The binder covers a mostly helical surface of a bacterial N-(5'-phosphoribosyl)anthranilate isomerase, where a methionine and a tryptophan lie among acidic and basic side chains. It is an antibody Fv with a heavy chain (HC) and a light chain (LC), each numbered sequentially. Every structure and binding outcome here is computed, not measured.

Target: MSAWIDQIFSAAEANGEGVVRRQKSDVDGMGLFQELIREVRRRNFHLLEIGDQYVIICNTNAIITHC

Starting design: VH: QVQLVQSGAEVKKPGSSVKVSCKASGGTFNGYNVSWVRQAPGQGLEYLGYIYTTLGMTRYNQKFKGRVTITADKSTSTAYMELSSLRSEDTAVYYCARAEREGGSHSPFAYWGQGTMVTVSS VL: DVVMTQSPLSLPVTLGQPASISCRSSQSFLDEDVEIELYWFQQRPGQSPRRLIYKVSNRSSGVPDRFSGSGSGTDFTLKISRVEAEDVGVYYCMQQLDGIVTFGQGTKLEIK

Co-folded model of the target and the binder:
């Protein structure tokens, strides 16, 4: 696991909200999408796409979408 | 369109270091991966590592970690690969390559430099 | 570690006839949510490599449509529908998995 991917989960713990955003172009440019989605799944967390960003929700609860 | 021009051939002694440059013309390295690959005489291609220029993040083939350093200068669109503690088995042609965005995502090795021969002999 | 195995290593072909090169990965691409990072390169004698195919089946700009790529899982194929004299050279497959790049050992294509 790259240090950059590991930092995502460390940042989520440190911010107390469990939500981290990353630029899609950076994840793609570093060739890290495979590692990102695998690690998010392994932790039973959530990976969402919003515009030009990935949103990682470090929470195992189900997502309920109202709109 | 973009052309990658590498520095000239080098002859080195064992134990020394070499630094190969790779300059983009008709384009830029900014926002792209720049990768390095080598090819020993009569052999196949061997990956060394890359730099993602936006964040300056590098990743190296573990075989070469500790001996290889990849850097980039955004202002001159020039990438560098330095290999230290040279041995005779490091004799090879060294290539740089830049990624491209195709279909909205990066695809590596879209453009290749002409190669730089590095000969390590006593 | 990923190993990329090409077959054949030497491929003599009659001009105008089809050619097929296989590439097998030691690790399977079983995740349908992850794009397969499988690539093909051509190296003509005395030249730098040139990318032919990106992400399994997409031709790079300027590559003739007689070149095609296919495959899934661990097995991938590069096909040349009609071999021309300019196609002489060595062909490499390459996989990118988790930022790690691995090349196959190469297939030397020659005209009989």
């Amino acid at each position: 696991m790259s240090a950059w991917i590991d930092q995502i989960f460390s940042a989520a713990e440190a911010n107390g909200e469990g939500v981290v955003r990353r630029q899609k172009s950076d994840v793609d440019g570093m060739g890290l999408f495979q590692e990102l989605i695998r690690e998010v799944r392994r932790r039973n967390f959530h990976l969402l796409e919003i515009g030009d960003q990935y949103v990682i929700i470090c929470n195992t609860n189900a997502i309920i979408t109202h709109c | 369109q973009v052309q990658l021009v590498q520095s000239g051939a080098e002859v080195k002694k064992p134990g020394s270091s070499v630094k190969v440059s790779c300059k983009a013309s008709g384009g830029t390295f900014n926002g792209y991966n720049v990768s390095w690959v080598r090819q020993a005489p009569g052999q196949g291609l061997e990956y060394l590592g890359y730099i993602y220029t936006t964040l300056g993040m590098t990743r190296y083939n573990q075989k070469f970690k500790g001996r290889v350093t990849i850097t980039a200068d955004k202002s001159t669109s020039t990438a560098y690969m330095e290999l230290s503690s040279l041995r005779s088995e490091d004799t090879a042609v060294y290539y740089c390559a830049r990624a491209e965005r195709e279909g909205g995502s990066h695809s590596p090795f879209a453009y290749w430099g002409q190669g730089t021969m590095v000969t390590v002999s006593s | 570690d990923v190993v990329m195995t090409q077959s054949p290593l030497s491929l003599p072909v009659t001009l105008g006839q089809p050619a097929s090169i296989s590439c097998r990965s030691s690790q399977s691409f079983l995740d349908e949510d992850v794009e397969i990072e499988l690539y093909w390169f051509q190296q003509r004698p005395g030249q730098s490599p040139r990318r032919l195919i990106y992400k399994v089946s997409n031709r790079s700009s300027g590559v003739p449509d007689r070149f095609s790529g296919s495959g899934s899982g661990t097995d991938f194929t590069l096909k040349i529908s009609r071999v021309e004299a300019e196609d002489v050279g060595v062909y490499y497959c390459m996989q990118q998995l988790d930022g790690i790049v691995t090349f196959g050992q190469g297939t030397k294509l020659e005209i009989k």

At the start, the HC loops surround target D26, D28, G29 and M30, while the LC loops meet target Q34, R38 and R41. Each variant is built on and compared with the parent, the best design so far.

## Variant 1

Is it correct to say that HC E102S/H106Y outperforms the parent in predicted binding?

Result: No; predicted performance is on par, and the parent stays. Both positions lie in CDR-H3, where neither glutamate nor serine at 102 keeps contact with the target. HC H106 rests against target D28 and G29 and hydrogen-bonds to D28 through its backbone. Tyrosine keeps the packing without that bond.

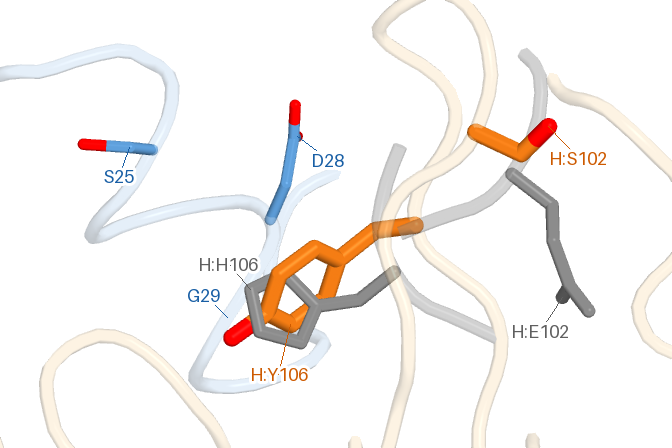
HC H106Y/E102S, with old side chains in gray, new ones in orange and target S25, D28 and G29 in blue. Only one of the repeated predictions is pictured each time, with dashes for its possible hydrogen bonds; the description keeps to bonds found in a majority of the models.

## Variant 2

HC N33S/Y52I: keep or toss?

Result: Toss; predicted binding worsens. HC N33 in CDR-H1 hydrogen-bonds to the backbone of target G29. HC Y52 in CDR-H2 hydrogen-bonds to target D26 and the S25 backbone while covering D26, G29 and M30. The variant cannot be placed reliably on the target. Serine's shorter reach and isoleucine's lack of a ring and hydroxyl could each contribute.

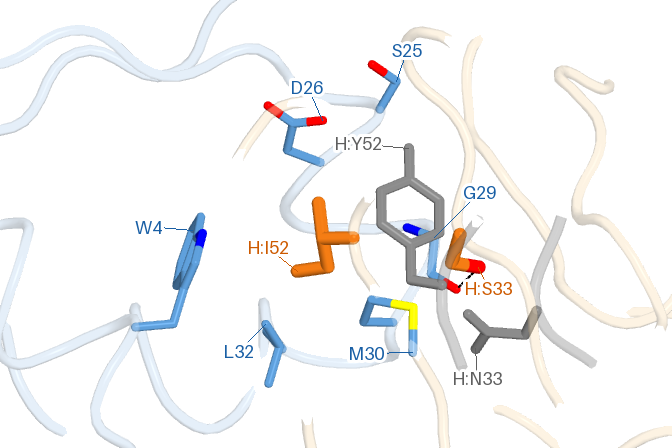
HC Y52I/N33S with target W4, S25, D26, G29, M30 and L32.

## Variant 3

A colleague thinks HC H106Y alone has poorer predicted binding than the parent. Is that true?

Result: No, predicted binding is comparable, and the parent stays. Tyrosine again lies against target D28 and G29 without the backbone hydrogen bond to D28. LC D98 also loses its backbone bond to target Q34, which suggests that neither bond is essential.

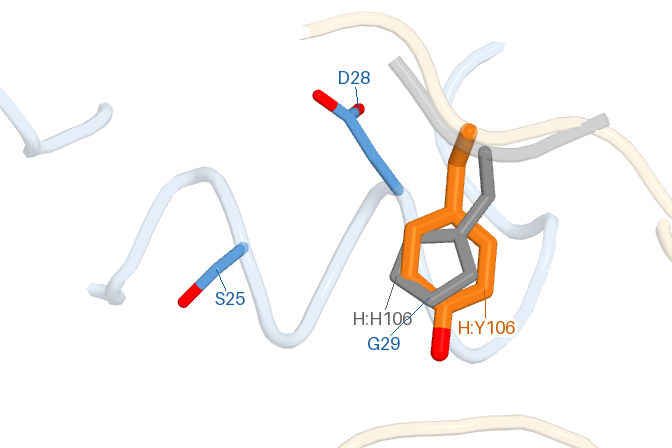
HC H106Y beside target S25, D28 and G29.

## Variant 4

Should LC F29T/D98N be avoided?

Result: Yes, predicted binding drops. LC F29 in CDR-L1 only grazes target Q34. LC D98 in CDR-L3 forms a salt bridge with target R38 and hydrogen-bonds to Q34 and the E35 backbone. The variant's position is too uncertain to assign contacts. Neutral asparagine cannot keep the salt bridge, a plausible cause, though losing the phenylalanine might also unsettle CDR-L1.

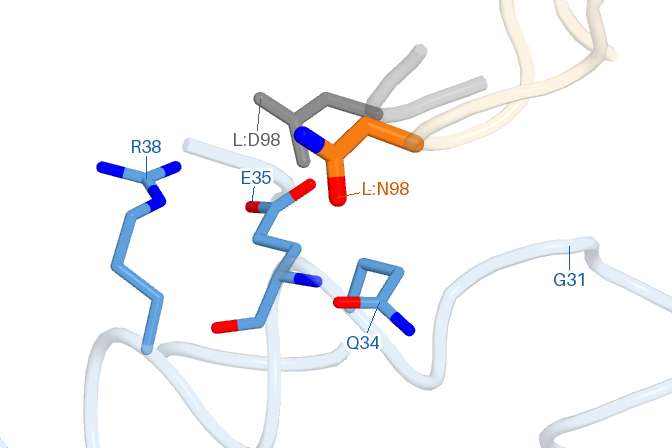
LC D98N with target G31, Q34, E35 and R38.

## Variant 5

Is HC H106K expected to enhance or reduce affinity?

Result: It is expected to do neither, so the parent stays. Lysine keeps histidine's contacts with target D28 and G29 and adds a hydrogen bond to the S25 backbone. Elsewhere, HC R101 gains a salt bridge with target D28 and HC R59 meets target S2, while HC L55 leaves target M30. Added contacts need not mean a better design.

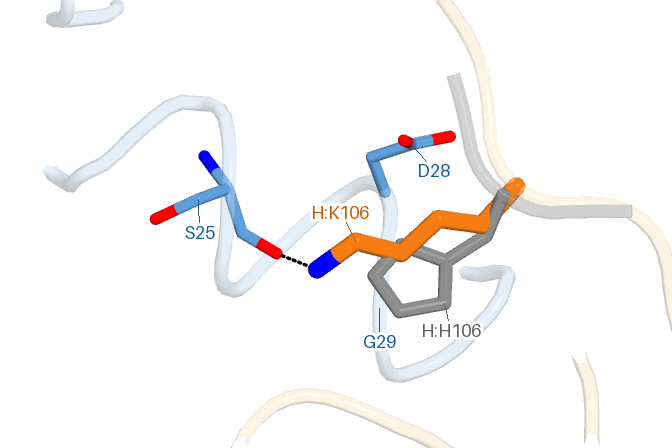
HC H106K beside target S25, D28 and G29.

## Variant 6

Is it correct that HC H106Q/LC D31W outperforms the parent in modelled binding?

Result: No; it is predicted to underperform and is dropped. In the parent, HC H106 touches target D28 and G29, and LC D31 in CDR-L1 pairs with target R41. No dependable arrangement emerges for the variant. Since HC 106 tolerates tyrosine and lysine, trading the LC salt bridge for a bulky tryptophan seems the likelier cause, but neither mutation is tested alone.

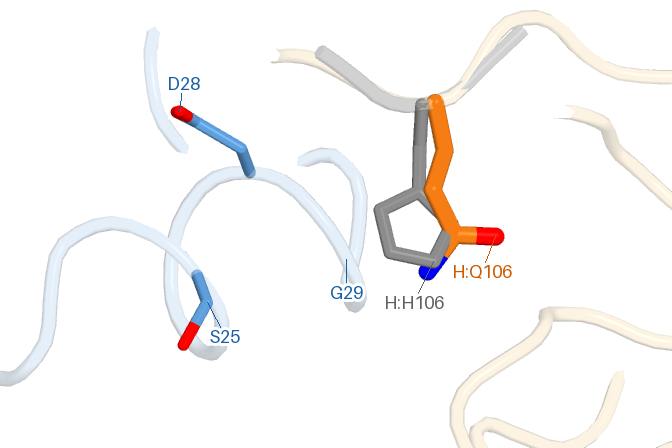
HC H106Q beside target S25, D28 and G29.

## Variant 7

HC G56D/H106Y: keep or toss?

Result: Either; predicted binding is essentially unaffected, and the parent stays. HC 56 in CDR-H2 has no lasting target contact as glycine or aspartate. Tyrosine at HC 106 once more preserves the packing against target D28 and G29 and gives up the backbone hydrogen bond.

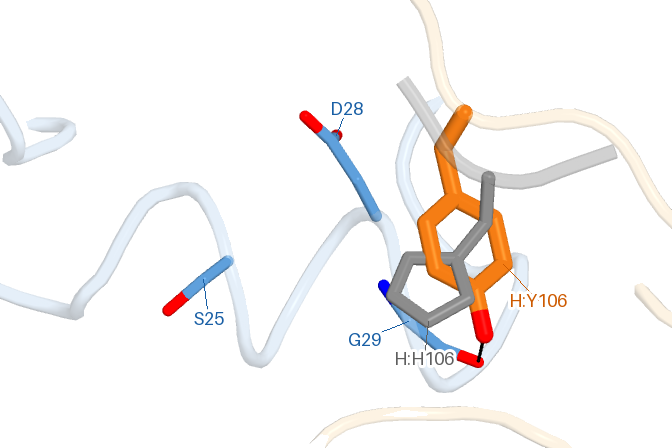
HC H106Y with target S25, D28 and G29.

## Variant 8

Is a colleague right to expect HC L55Y/R59N to bind more poorly than the parent?

Result: Yes, predicted binding is weaker, and the pair is dropped. In the parent's CDR-H2, HC L55 sits against target D26 and M30, and HC R59 forms a salt bridge with target E35. The variant has no trustworthy placement. Tyrosine may crowd the space that leucine fills, the lost charge may matter, or both.

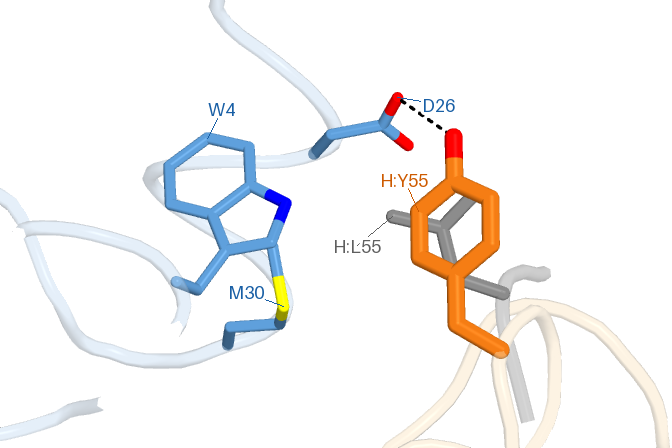
HC L55Y with target W4, D26 and M30.

## Variant 9

Should HC Y50W/A99G be avoided?

Result: No, it greatly boosts predicted binding and becomes the parent. HC Y50 in CDR-H2 touches target M30 and hydrogen-bonds to its backbone, whereas tryptophan keeps only the packing. HC 99 in CDR-H3 has no steady target contact before or after. HC R59 gains contact with target S2, and LC D98 loses its backbone bond to target Q34.

The broader tryptophan ring may fit the nonpolar methionine better, and glycine may let CDR-H3 settle differently. Because the mutations arrive together, neither can take the credit.

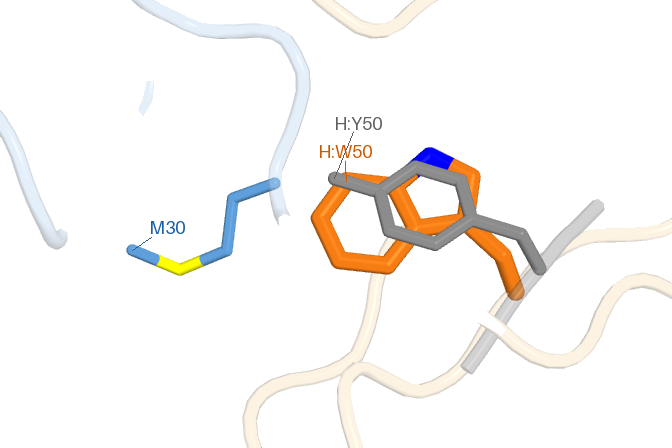
HC Y50W beside target M30.

## Variant 10

Is HC H106Y/LC E35P expected to enhance or reduce affinity?

Result: It is expected to reduce affinity sharply and is dropped. HC Y106 stays against target D28 and G29 without histidine's backbone bond. LC E35 in CDR-L1 has no stable target contact, while proline there makes a backbone hydrogen bond to target Q34, and LC V34 gains contact with target I37.

These contacts do not explain the loss. HC H106Y is neutral in the earlier parent, so suspicion falls on the proline, which removes a charge and may strain the loop.

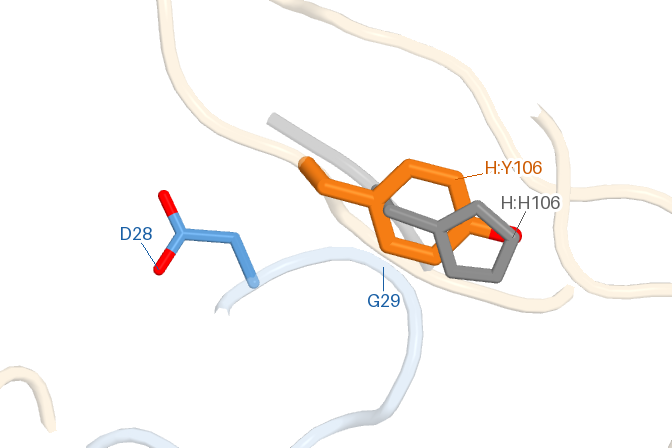
HC H106Y beside target D28 and G29.

## Variant 11

Is it correct to say that HC M57E outperforms the parent in predicted binding?

Result: Yes; it is predicted to bind better and becomes the parent. Like methionine, glutamate at this CDR-H2 position lies against target W4 and M30. LC L97 gains contact with target Q34, and HC R59 loses target S2. Glutamate's carbon stem may preserve the packing while its charged tip suits the surrounding water, but the contacts give no clear reason for the gain.

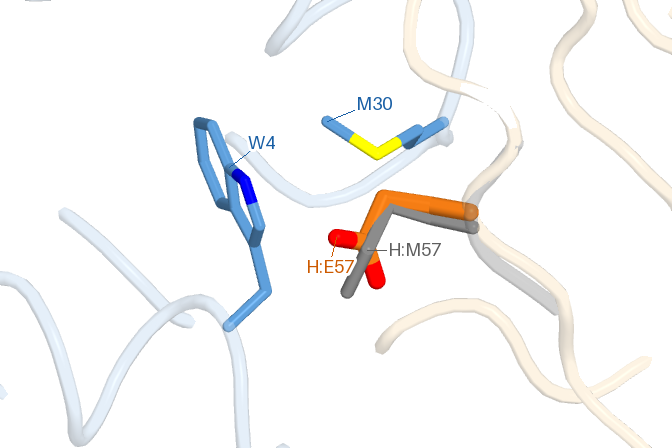
HC M57E with target W4 and M30.

## Variant 12

HC W50Y/R101G: keep or toss?

Result: Toss; predicted binding worsens greatly. HC W50 packs against target M30, while the restored tyrosine only brushes M30 and L32. In this parent, HC R101 in CDR-H3 touches target S25, hydrogen-bonds to its backbone and forms a salt bridge with D28. Glycine keeps none of this.

New contacts from HC N33 to target M30 and from HC R59 to target S2 and E35 do not compensate. The loss fits a preference for tryptophan at HC 50, but removing the arginine could matter as much.

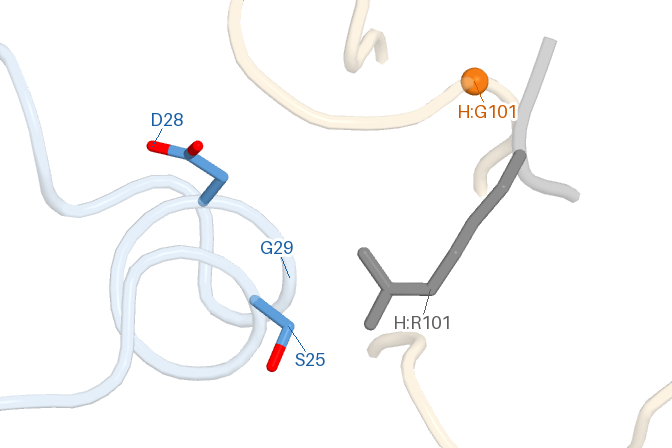
HC R101G with target S25, D28 and G29.

## Variant 13

Is it true, as a colleague thinks, that HC T54R/E57M has poorer modelled binding than the parent?

Result: No, modelled binding is comparable, and the parent stays. HC T54 in CDR-H2 scarcely reaches target D26, whereas arginine forms a salt bridge with it. Methionine at HC 57 keeps the packing against target W4 and M30. HC Y52 loses its bond to the target S25 backbone, and LC F29 replaces LC L97 against target Q34. The new salt bridge may offset the cost of undoing HC M57E.

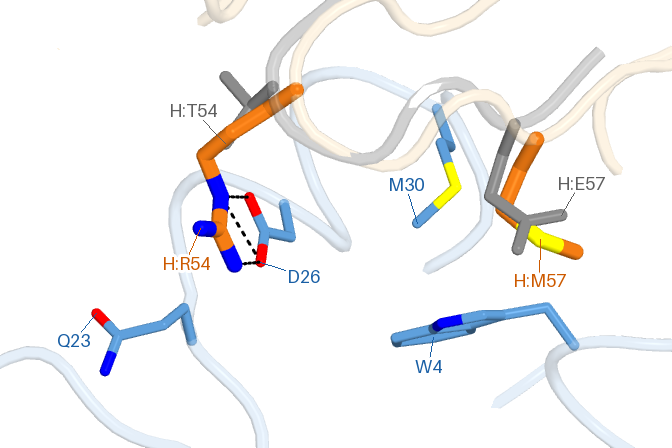
HC E57M/T54R with target W4, Q23, D26 and M30.

## Variant 14

Should HC Y52H/T54Y be avoided?

Result: Yes, predicted binding drops steeply. In the parent, HC Y52 hydrogen-bonds to target S25 and D26 and covers D26, G29 and M30, while HC T54 just skims D26. The modelled variant complex is too uncertain to interpret. Histidine probably cannot match tyrosine's reach, in line with the loss in the variant carrying HC Y52I, though a large ring at HC 54 could also interfere.

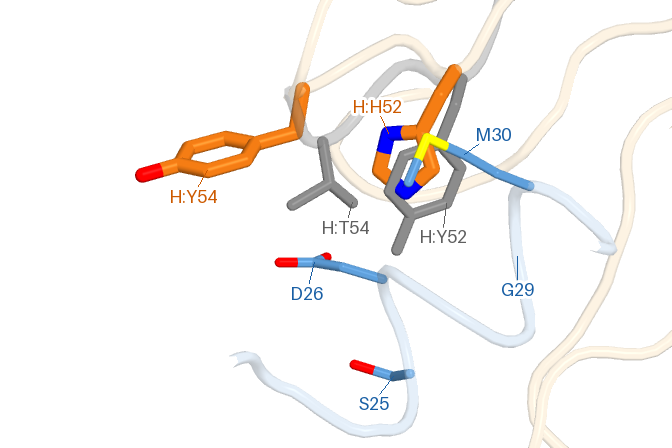
HC Y52H/T54Y with target S25, D26, G29 and M30.

## Variant 15

Is HC F109L/LC I36P expected to enhance or reduce affinity?

Result: It is expected to enhance affinity, and both mutations are kept. Neither HC 109 in CDR-H3 nor LC 36 in CDR-L1 holds a target contact before or after, and LC D98 loses its hydrogen bond to the target E35 backbone. The contacts leave the gain unexplained, though either mutation might act through loop shape.

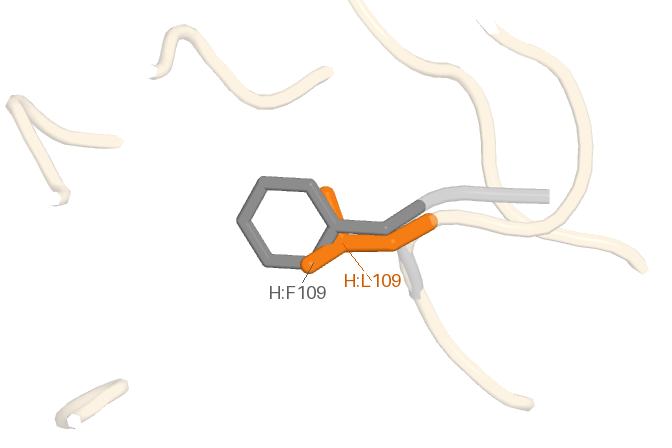
HC F109L, with no target residue close enough to be drawn.

## The final design

The best design carries HC Y50W/M57E/A99G/F109L and LC I36P. It is predicted to bind far better than the starting design, with moderate confidence in the modelled interface.

Final design: VH: QVQLVQSGAEVKKPGSSVKVSCKASGGTFNGYNVSWVRQAPGQGLEYLGWIYTTLGETRYNQKFKGRVTITADKSTSTAYMELSSLRSEDTAVYYCARGEREGGSHSPLAYWGQGTMVTVSS VL: DVVMTQSPLSLPVTLGQPASISCRSSQSFLDEDVEPELYWFQQRPGQSPRRLIYKVSNRSSGVPDRFSGSGSGTDFTLKISRVEAEDVGVYYCMQQLDGIVTFGQGTKLEIK

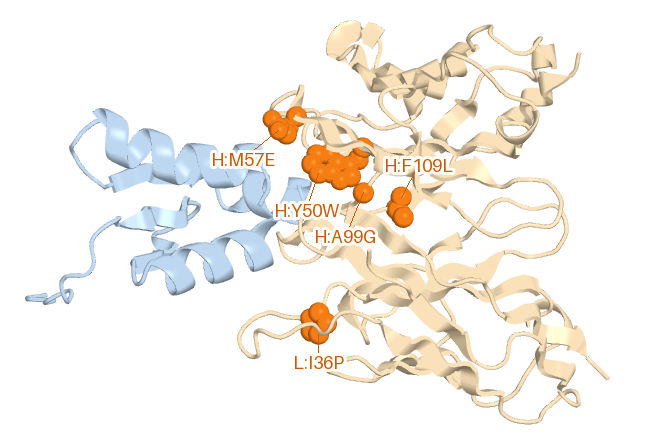
The whole final complex, with the target in pale blue, the binder in pale orange and side chains that differ from the start as orange spheres.

## What this target wants

The predictions favor a binder that surrounds target M30 with HC W50, Y52, L55 and E57. HC Y52 supplies both a ring and hydrogen bonds near target S25 and D26, while HC N33 and R101 bond to the target backbone at G29 and S25. Glutamate at HC 57 is the only gain traced to a single mutation. HC W50 with G99, and HC L109 with LC P36, are favored as pairs.

On the LC side, the predictions favor keeping acidic residues opposite the target's arginines: LC D31 and D33 for R41, and LC D98 for R38. Nonpolar LC V34 and L97 rest against target Q34. HC 106 is more permissive, accepting histidine, tyrosine or lysine in the starting design.

The predictions argue against smaller residues at HC 33, 50, 52 and 101, neutral ones at LC 31 and 98, the HC L55Y/R59N pair, and proline at LC 35. Each of these cautions rests on paired mutations, so the share of any single position remains an inference.